# Interface substitutions in a minibinder against a DUF5640 domain-containing protein

Target, a DUF5640 domain-containing protein from Alphaproteobacteria: MRSWLAVSGAVLTLFALSGGGAMAEPVSSIGEVAGSWQSKSGVLTLEIRQDGTFSVTYPSATRNGVAKLIDGALVLPFSNNQGELKLGWNSGALEGSYIIDIVTGPLRIERVANKD

Starting binder, 78 residues: MSESEERFYTNIVEEPNPDGTLRISVYLYPEPTDEESVAEGGISVDVKAGTDLEKIYARALDIASALYLKSLLEKEEQ

Folding the sequences together gives this model.
Amino acid sequence: MRSWLAVSGAVLTLFALSGGGAMAEPVSSIGEVAGSWQSKSGVLTLEIRQDGTFSVTYPSATRNGVAKLIDGALVLPFSNNQGELKLGWNSGALEGSYIIDIVTGPLRIERVANKD
Amino acid sequence: MSESEERFYTNIVEEPNPDGTLRISVYLYPEPTDEESVAEGGISVDVKAGTDLEKIYARALDIASALYLKSLLEKEEQ
Repeated sequence: MRSWLAVSGAVLTLFALSGGGAMAEPVSSIGEVAGSWQSKSGVLTLEIRQDGTFSVTYPSATRNGVAKLIDGALVLPFSNNQGELKLGWNSGALEGSYIIDIVTGPLRIERVANKD
Repeated sequence: MSESEERFYTNIVEEPNPDGTLRISVYLYPEPTDEESVAEGGISVDVKAGTDLEKIYARALDIASALYLKSLLEKEEQ
């Protein structure tokens, strides 16, 4: 297969940005991540239930599915097959990425203090 | 239910292009106010005239929503 790597300024910029130092640690069980989570200002929220189902909410959309653990990563595939979140532990938060159709980006969410 | 308020307002615009294709644009607005600082999630696609638009609308809406989310998340990281 092709071994030639075409390097562009955009690729080099991506390498520099990815050097932001995020280190994801393994997620051991769904139970340890069950609960409510949100991005810094609450634009994206996530609920993971004890039975492993989840709901992701962001402006104009709610996505649901069943959480999976794959090689220590928390993988949240949407039931409509149009995307997923892939997250791991980083300094008490879940950090990783989202993919929604062709749109991708980094994601960091923190546990929301519970109330009944 | 009155408690199931939509989170966003959606505007879908169809415009014919000079070459005979149809441009479908989907725009998302957080509120219908003229004082709102509107963070627009939007996408446009060009399709052959007469195309079944239902699937195109659904996908365009999903992508526009995702682009808006991306924009808002990037603002959080500022």

The binder lays its helix across a largely hydrophobic surface formed by target V43, L44, Y58, P59, Y98, I100, I102, V103 and L107. At one end, binder R59 and D62 form salt bridges with target D101 and R63, respectively. At the other, binder E76 hydrogen-bonds to the target loop spanning S39 to V43.

All structures and binding effects described here, however plausible, are computed rather than measured. Each trial modifies the working design, meaning the best design so far, and all substitutions are in the binder.

## The N-terminal loop and the helix face

Trial 1 makes E6F at a loop position with no steady target contact. Relative to the working design, E6F is predicted to leave complex formation essentially unaffected, and it is not kept. F6 rests against target G42, V43 and P59, and binder L73 reaches target V43, while binder S65 loses its hydrogen bond to target S60. The gains and the loss may cancel.

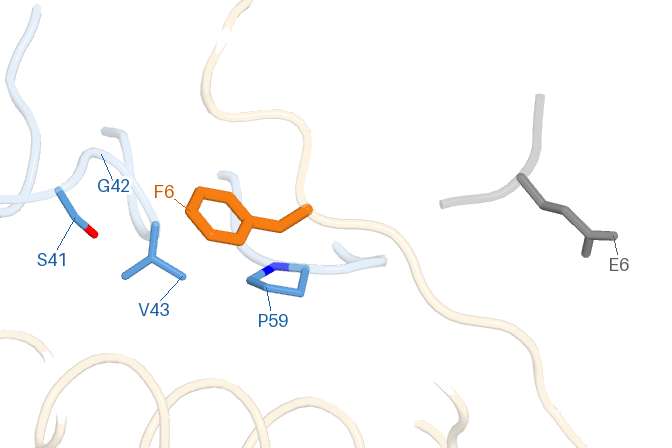
E6F beside target S41, G42, V43 and P59, with the old binder laid onto the new pose (old side chain gray, new one orange, target residues blue). Each close-up shows one of several predicted models, with close polar atoms joined by dashes; only those that persist from model to model count as bonds in the text.

Trial 2, L67F+L69W, enlarges two helix leucines: L67 contacts target V103, and L69 sits against target L44 and Y58. The model indicates severely impaired binding. The variant has no reliable placement on the target, so its contacts cannot be assigned. One possibility is that tryptophan is too bulky for the space L69 fills.

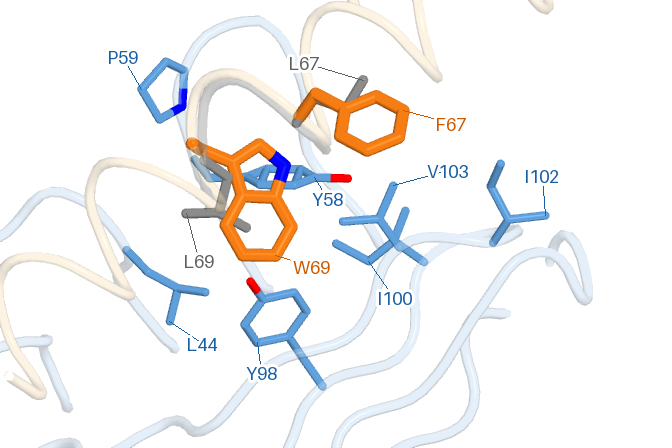
L67F+L69W laid onto the earlier pose, with target L44, Y58, Y98 and V103 among the residues shown.

Trial 3 is R7L+I63P+S65T+E76G. R7 has no steady partner, I63 contacts target D101 and I102, S65 hydrogen-bonds to target S60, and E76 engages the target's S39 loop. This variant is predicted to bind far more loosely, and its pose is unresolved. Proline and glycine both tend to destabilize helices, which could disturb the whole binding face.

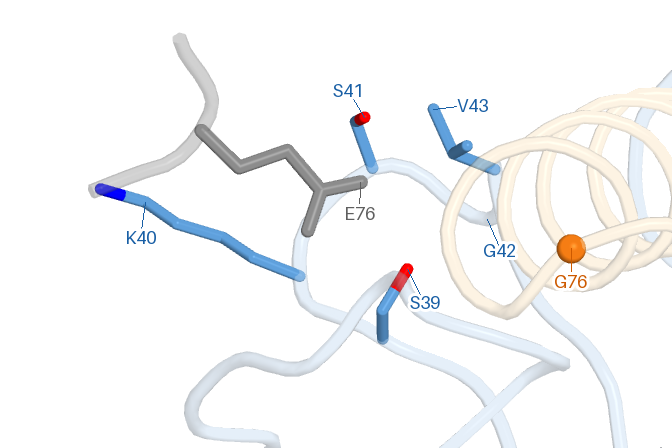
E76G laid onto the earlier pose, beside target S39 to V43.

Trial 4, A66T+E76M, changes the alanine against target I100 and V103 and the glutamate at the target's S39 loop. All told, the variant is expected to bind more weakly. No dependable pose emerges. Branched threonine may crowd a close contact, and methionine cannot reproduce the carboxylate's hydrogen bonds, but the two effects are not separated.

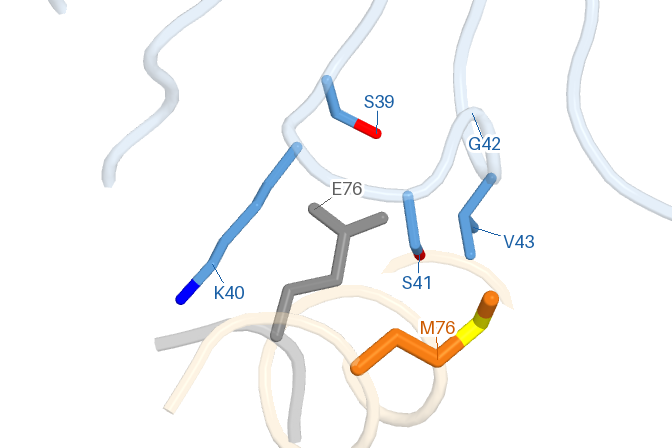
E76M laid onto the earlier pose, beside target S39 to V43.

Trial 5 combines D62Y+I63G+L72F+L73F. D62 pairs with target R63, I63 contacts target D101 and I102, L72 meets target V43, and L73 meets target Y98 and L107. In predicted binding, the working design has a large advantage. The variant cannot be placed with confidence, perhaps because three new aromatic rings crowd the face while glycine loosens the helix.

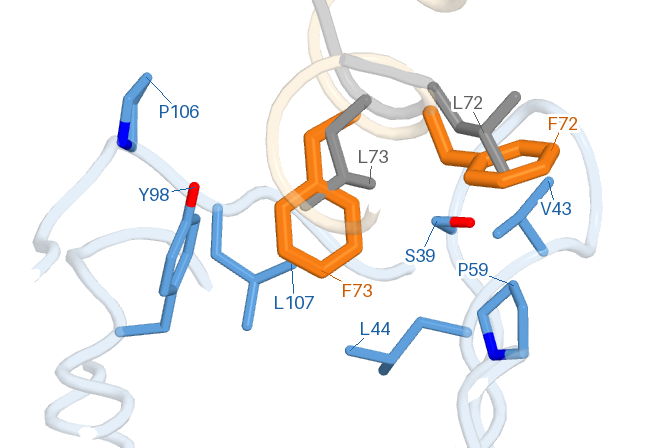
L72F+L73F near target V43, P59, Y98 and L107.

Trial 6 is F8I+S65T+L67W+E76H. F8 lies against target P59 and S60, S65 bonds to target S60, L67 contacts target V103, and E76 holds the target's S39 loop. Relative to the working design, the set seems in the model to disfavor complex formation. With the pose uncertain, no contact explains the loss and no single substitution can be blamed.

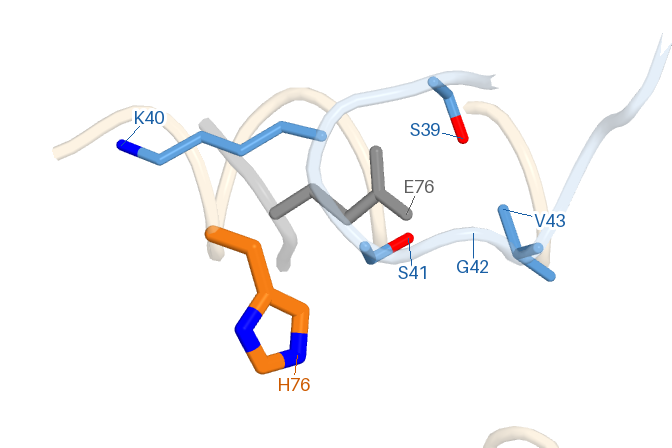
E76H beside target S39 to V43.

## The polar edge near target R63 and the adjoining helix

Trial 7 makes E5K+L28E+T33S+D62N. Of the original residues, only D62 has a steady contact, its salt bridge with target R63. The model indicates improved binding, and all four substitutions enter the working design.

The pose shifts. N62 hydrogen-bonds to target R63 and the backbone of target Q82, E28 on a binder strand bonds to target S60, and binder L72 gains target P59. K5 and S33 make no steady contact. An amide can both donate and accept hydrogen bonds, which may suit this edge, although the benefit could equally come from E28 or the combination.

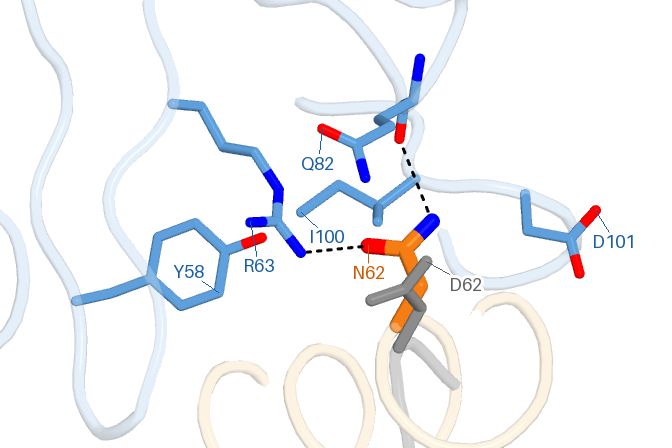
D62N among target Y58, R63, Q82, I100 and D101.

Trial 8, N62L+L73F, replaces the asparagine bonded to target R63 and Q82 and the leucine now against target V43, Y98 and L107. This binder is predicted to hold the target far more loosely. No trustworthy pose is found. Leucine cannot make the amide's hydrogen bonds, and phenylalanine at position 73, also present in trial 5, may fit poorly.

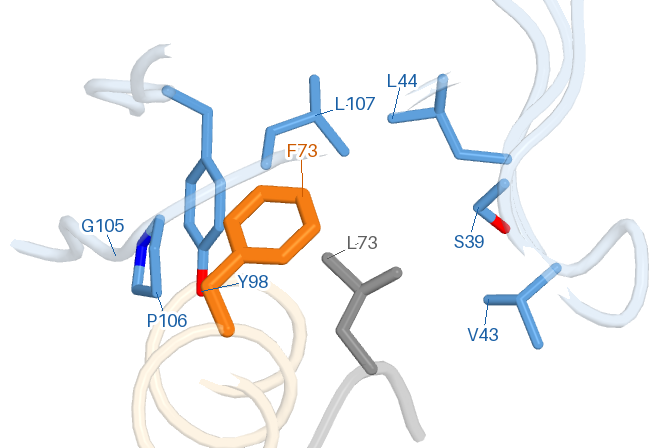
L73F laid onto the earlier pose, near target V43, L44, Y98 and L107.

Trial 9 is N62F+L67T+L73M+E76L. It alters the same two positions, along with L67 at target V103 and E76 at the target's S39 loop. Overall, the variant is computed to bind much more weakly, and its placement is unresolved. Removing hydrogen-bonding groups at both ends of the face while reshaping its middle is a plausible cause.

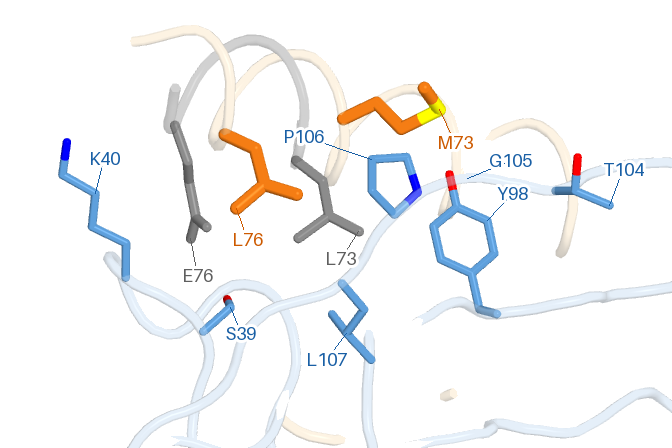
L73M+E76L laid onto the earlier pose, near target S39, K40, Y98 and L107.

## The target loop from S39 to V43

Trial 10 makes E6F+F8A in the binder's N-terminal loop, where E6 only grazes target P59 and F8 lies against target P59 and S60. Against the working design, the predicted advantage goes to the variant, and both substitutions are carried forward.

In a shifted pose, F6 covers target S41, G42 and V43, while A8 retains both partners of F8. Binder S65 loses its bond to target S60, and binder E76 lets go of target S39. Because E6F alone is neutral in trial 1, the smaller residue at position 8 may help F6 settle. However, F8A is never tested alone, and the background has also changed.

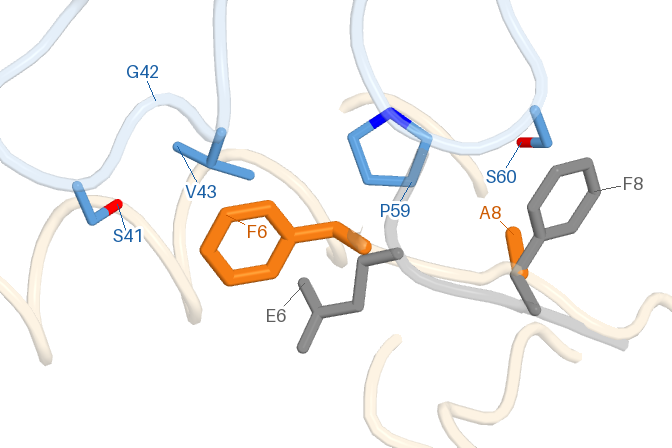
E6F+F8A with target S41, G42, V43, P59 and S60.

Trial 11, F6E+S71E, replaces the ring lying on target S41 to V43 and a helix serine with no steady contact. Relative to the working design, the pair is predicted to disfavor complex formation. Neither glutamate finds a steady partner, and binder E76 bonds to target S39 and the G42 backbone while losing a bond to target S41. Lost F6 packing is a likely cause, though the added charge at position 71 may contribute.

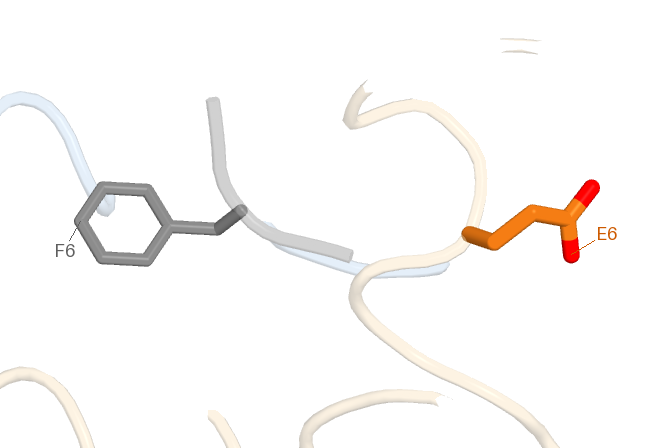
F6E with the old binder laid onto the new pose and no target residue close enough to draw.

Trial 12 makes E76H alone. E76 contacts and hydrogen-bonds to target K40 and S41. The model indicates improved binding, and H76 joins the working design.

H76 itself only brushes target S41. The pose shifts, however, and neighboring binder E77 gains hydrogen bonds to target S39 and the K40 backbone. The benefit probably comes from E77 taking over the loop in a more favorable geometry. The earlier replacements of E76, including histidine in trial 6, come in other backgrounds and with other substitutions that could mask such an effect.

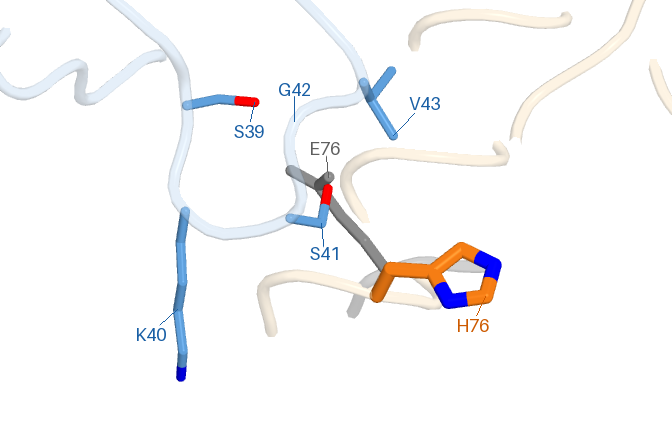
E76H with target S39, K40, S41, G42 and V43.

## The rim and the length of the helix

Trial 13 is F6H+R7K+E36K+L67F. F6 covers target S41 to V43, R7 grazes target P59, E36 has no steady partner, and L67 contacts target V103. The variant is predicted to bind much like the working design and is not adopted.

H6 keeps only target V43, K7 still grazes target P59, and K36 brushes target W4. F67 retains target V103 and adds target S3 and L5, possibly offsetting the reduced packing at position 6. Its tolerance here points to L69W as the likelier problem in trial 2.

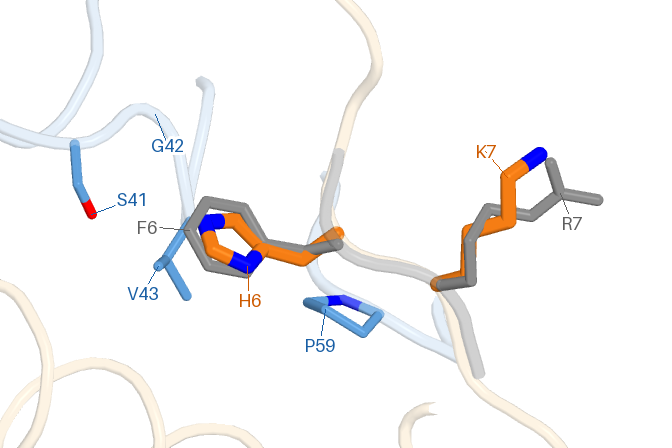
F6H+R7K near target S41, G42, V43 and P59.

Trial 14 makes I43Y+Y68F+S71A+L72K. Binder I43 and S71 lack steady contacts, Y68 rests on target P59, and L72 meets target V43 and P59. All told, the variant is expected to bind about as strongly, and the working design stands.

F68 keeps target P59, suggesting that the hydroxyl is dispensable, and K72 keeps target V43, presumably through its aliphatic stem. Binder Y43 grazes target I102 and binder L69 gains target V43, while binder A8 loses target S60.

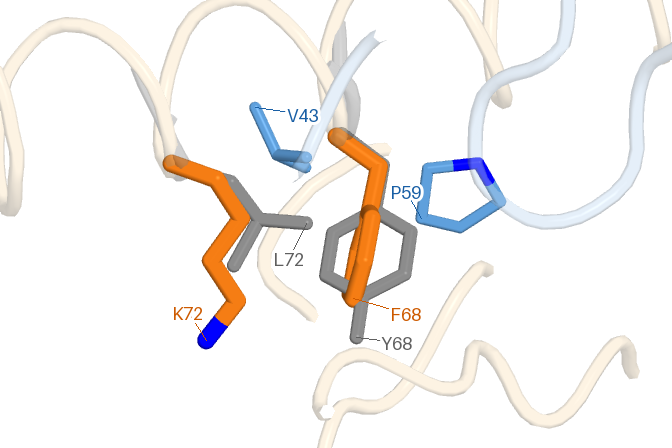
Y68F+L72K beside target V43 and P59.

Trial 15 is F6L+G41A+I63Q+L72V. F6 covers target S41 to V43, binder G41 has no steady contact, I63 meets target D101 and I102, and L72 meets target V43 and P59. The computed comparison favors the working design.

L6 loses target G42, Q63 hydrogen-bonds to target D101 but loses target I102, and V72 loses target P59. Binder A8 also leaves the target, and binder N62 loses its bond to target Q82. New contacts from binder S65 to the target P59 backbone and from binder L69 to target V43 apparently do not compensate for the thinner packing.

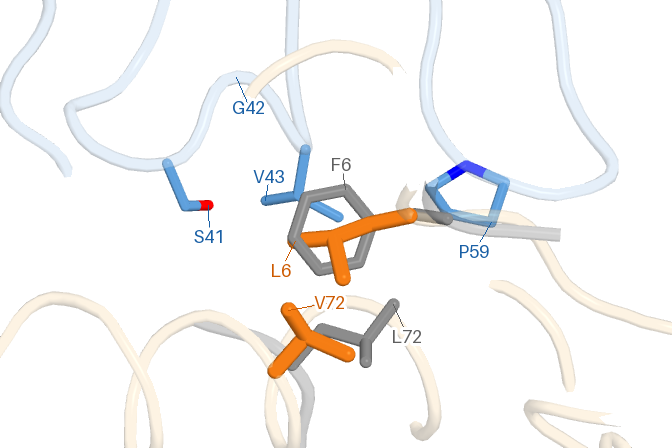
F6L+L72V with target S41, G42, V43 and P59.

Trial 16, K75R+H76E, changes a lysine without steady contacts and the histidine that brushes target S41. Relative to the working design, the pair seems to disfavor modelled complex formation. R75 has no steady partner, and E76 reclaims target S39, K40 and S41, while binder E77 loses its bonds to target S39 and K40. This mirrors trial 12 and suggests that the loop is better served from position 77, although K75R is not excluded as a cause.

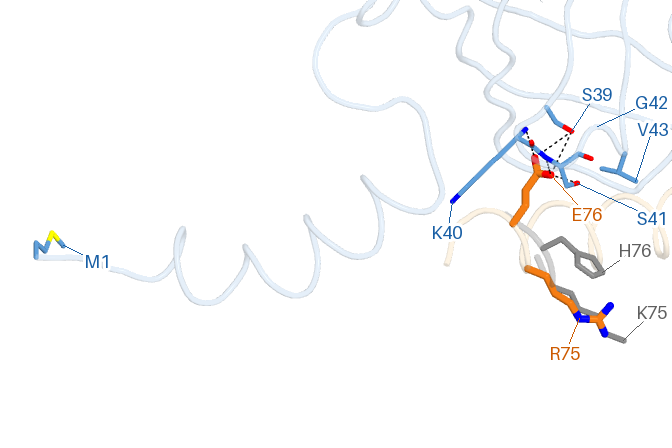
K75R+H76E with target M1 and S39 to V43.

Trial 17 makes E36S+N62F+Y68A+L69V. E36 has no steady contact, N62 bonds to target R63 and Q82, Y68 rests on target P59, and L69 sits against target L44 and Y58. The model indicates severely impaired binding, with no reliable pose. Lost hydrogen bonds at position 62 and smaller side chains at 68 and 69 could each contribute.

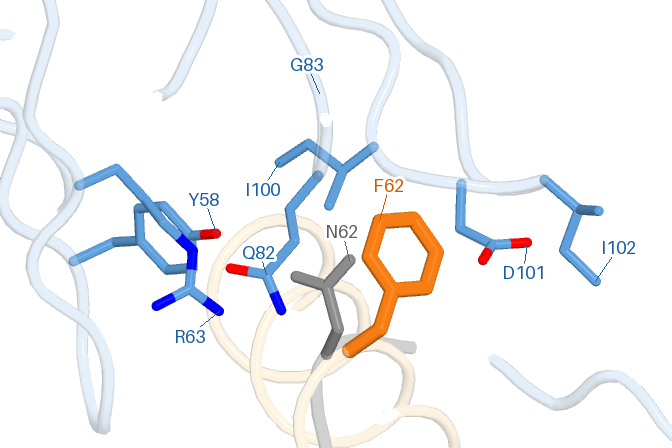
N62F laid onto the earlier pose, near target Y58, R63, Q82 and D101.

## The interface as a whole

The best design overall comes from trial 12 and carries E5K+E6F+F8A+L28E+T33S+D62N+E76H. It is predicted to bind far better than the starting binder, and its interface is modelled with confidence.

Final binder: MSESKFRAYTNIVEEPNPDGTLRISVYEYPEPSDEESVAEGGISVDVKAGTDLEKIYARALNIASALYLKSLLEKHEQ

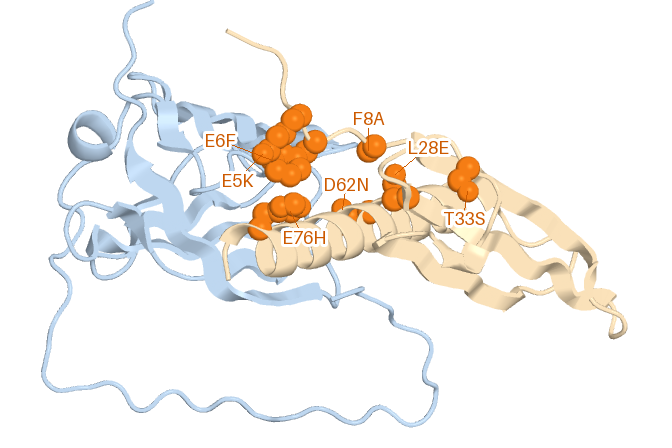
The final complex, with the target pale blue, the binder pale orange and side chains that differ from the start as orange spheres.

The predictions favor an intact binder helix with a closely fitted hydrophobic face: I63 at target I102, small A66 at target I100 and V103, L69 at target L44 and Y58, and L73 at target V43 and Y98. Every variant altering these positions is predicted to bind worse, although none changes one alone. Binder positions 67, 68 and 72 appear more permissive, accepting phenylalanine, phenylalanine and lysine, respectively.

Around that face, the predictions favor hydrogen-bonding side chains: binder N62 at target R63 and Q82, E28 at target S60, and E77 at the target's S39 loop, with histidine rather than a competing glutamate at position 76. They also favor aromatic F6 paired with small A8 in the binder loop. Binder R59 keeps its salt bridge with target D101, and K70 its bond to the target T104 backbone, but neither is varied. The combinations to avoid, on these predictions, put proline or glycine in the helix, place a hydrophobic residue at position 62, or reshape the leucines at 69 and 73.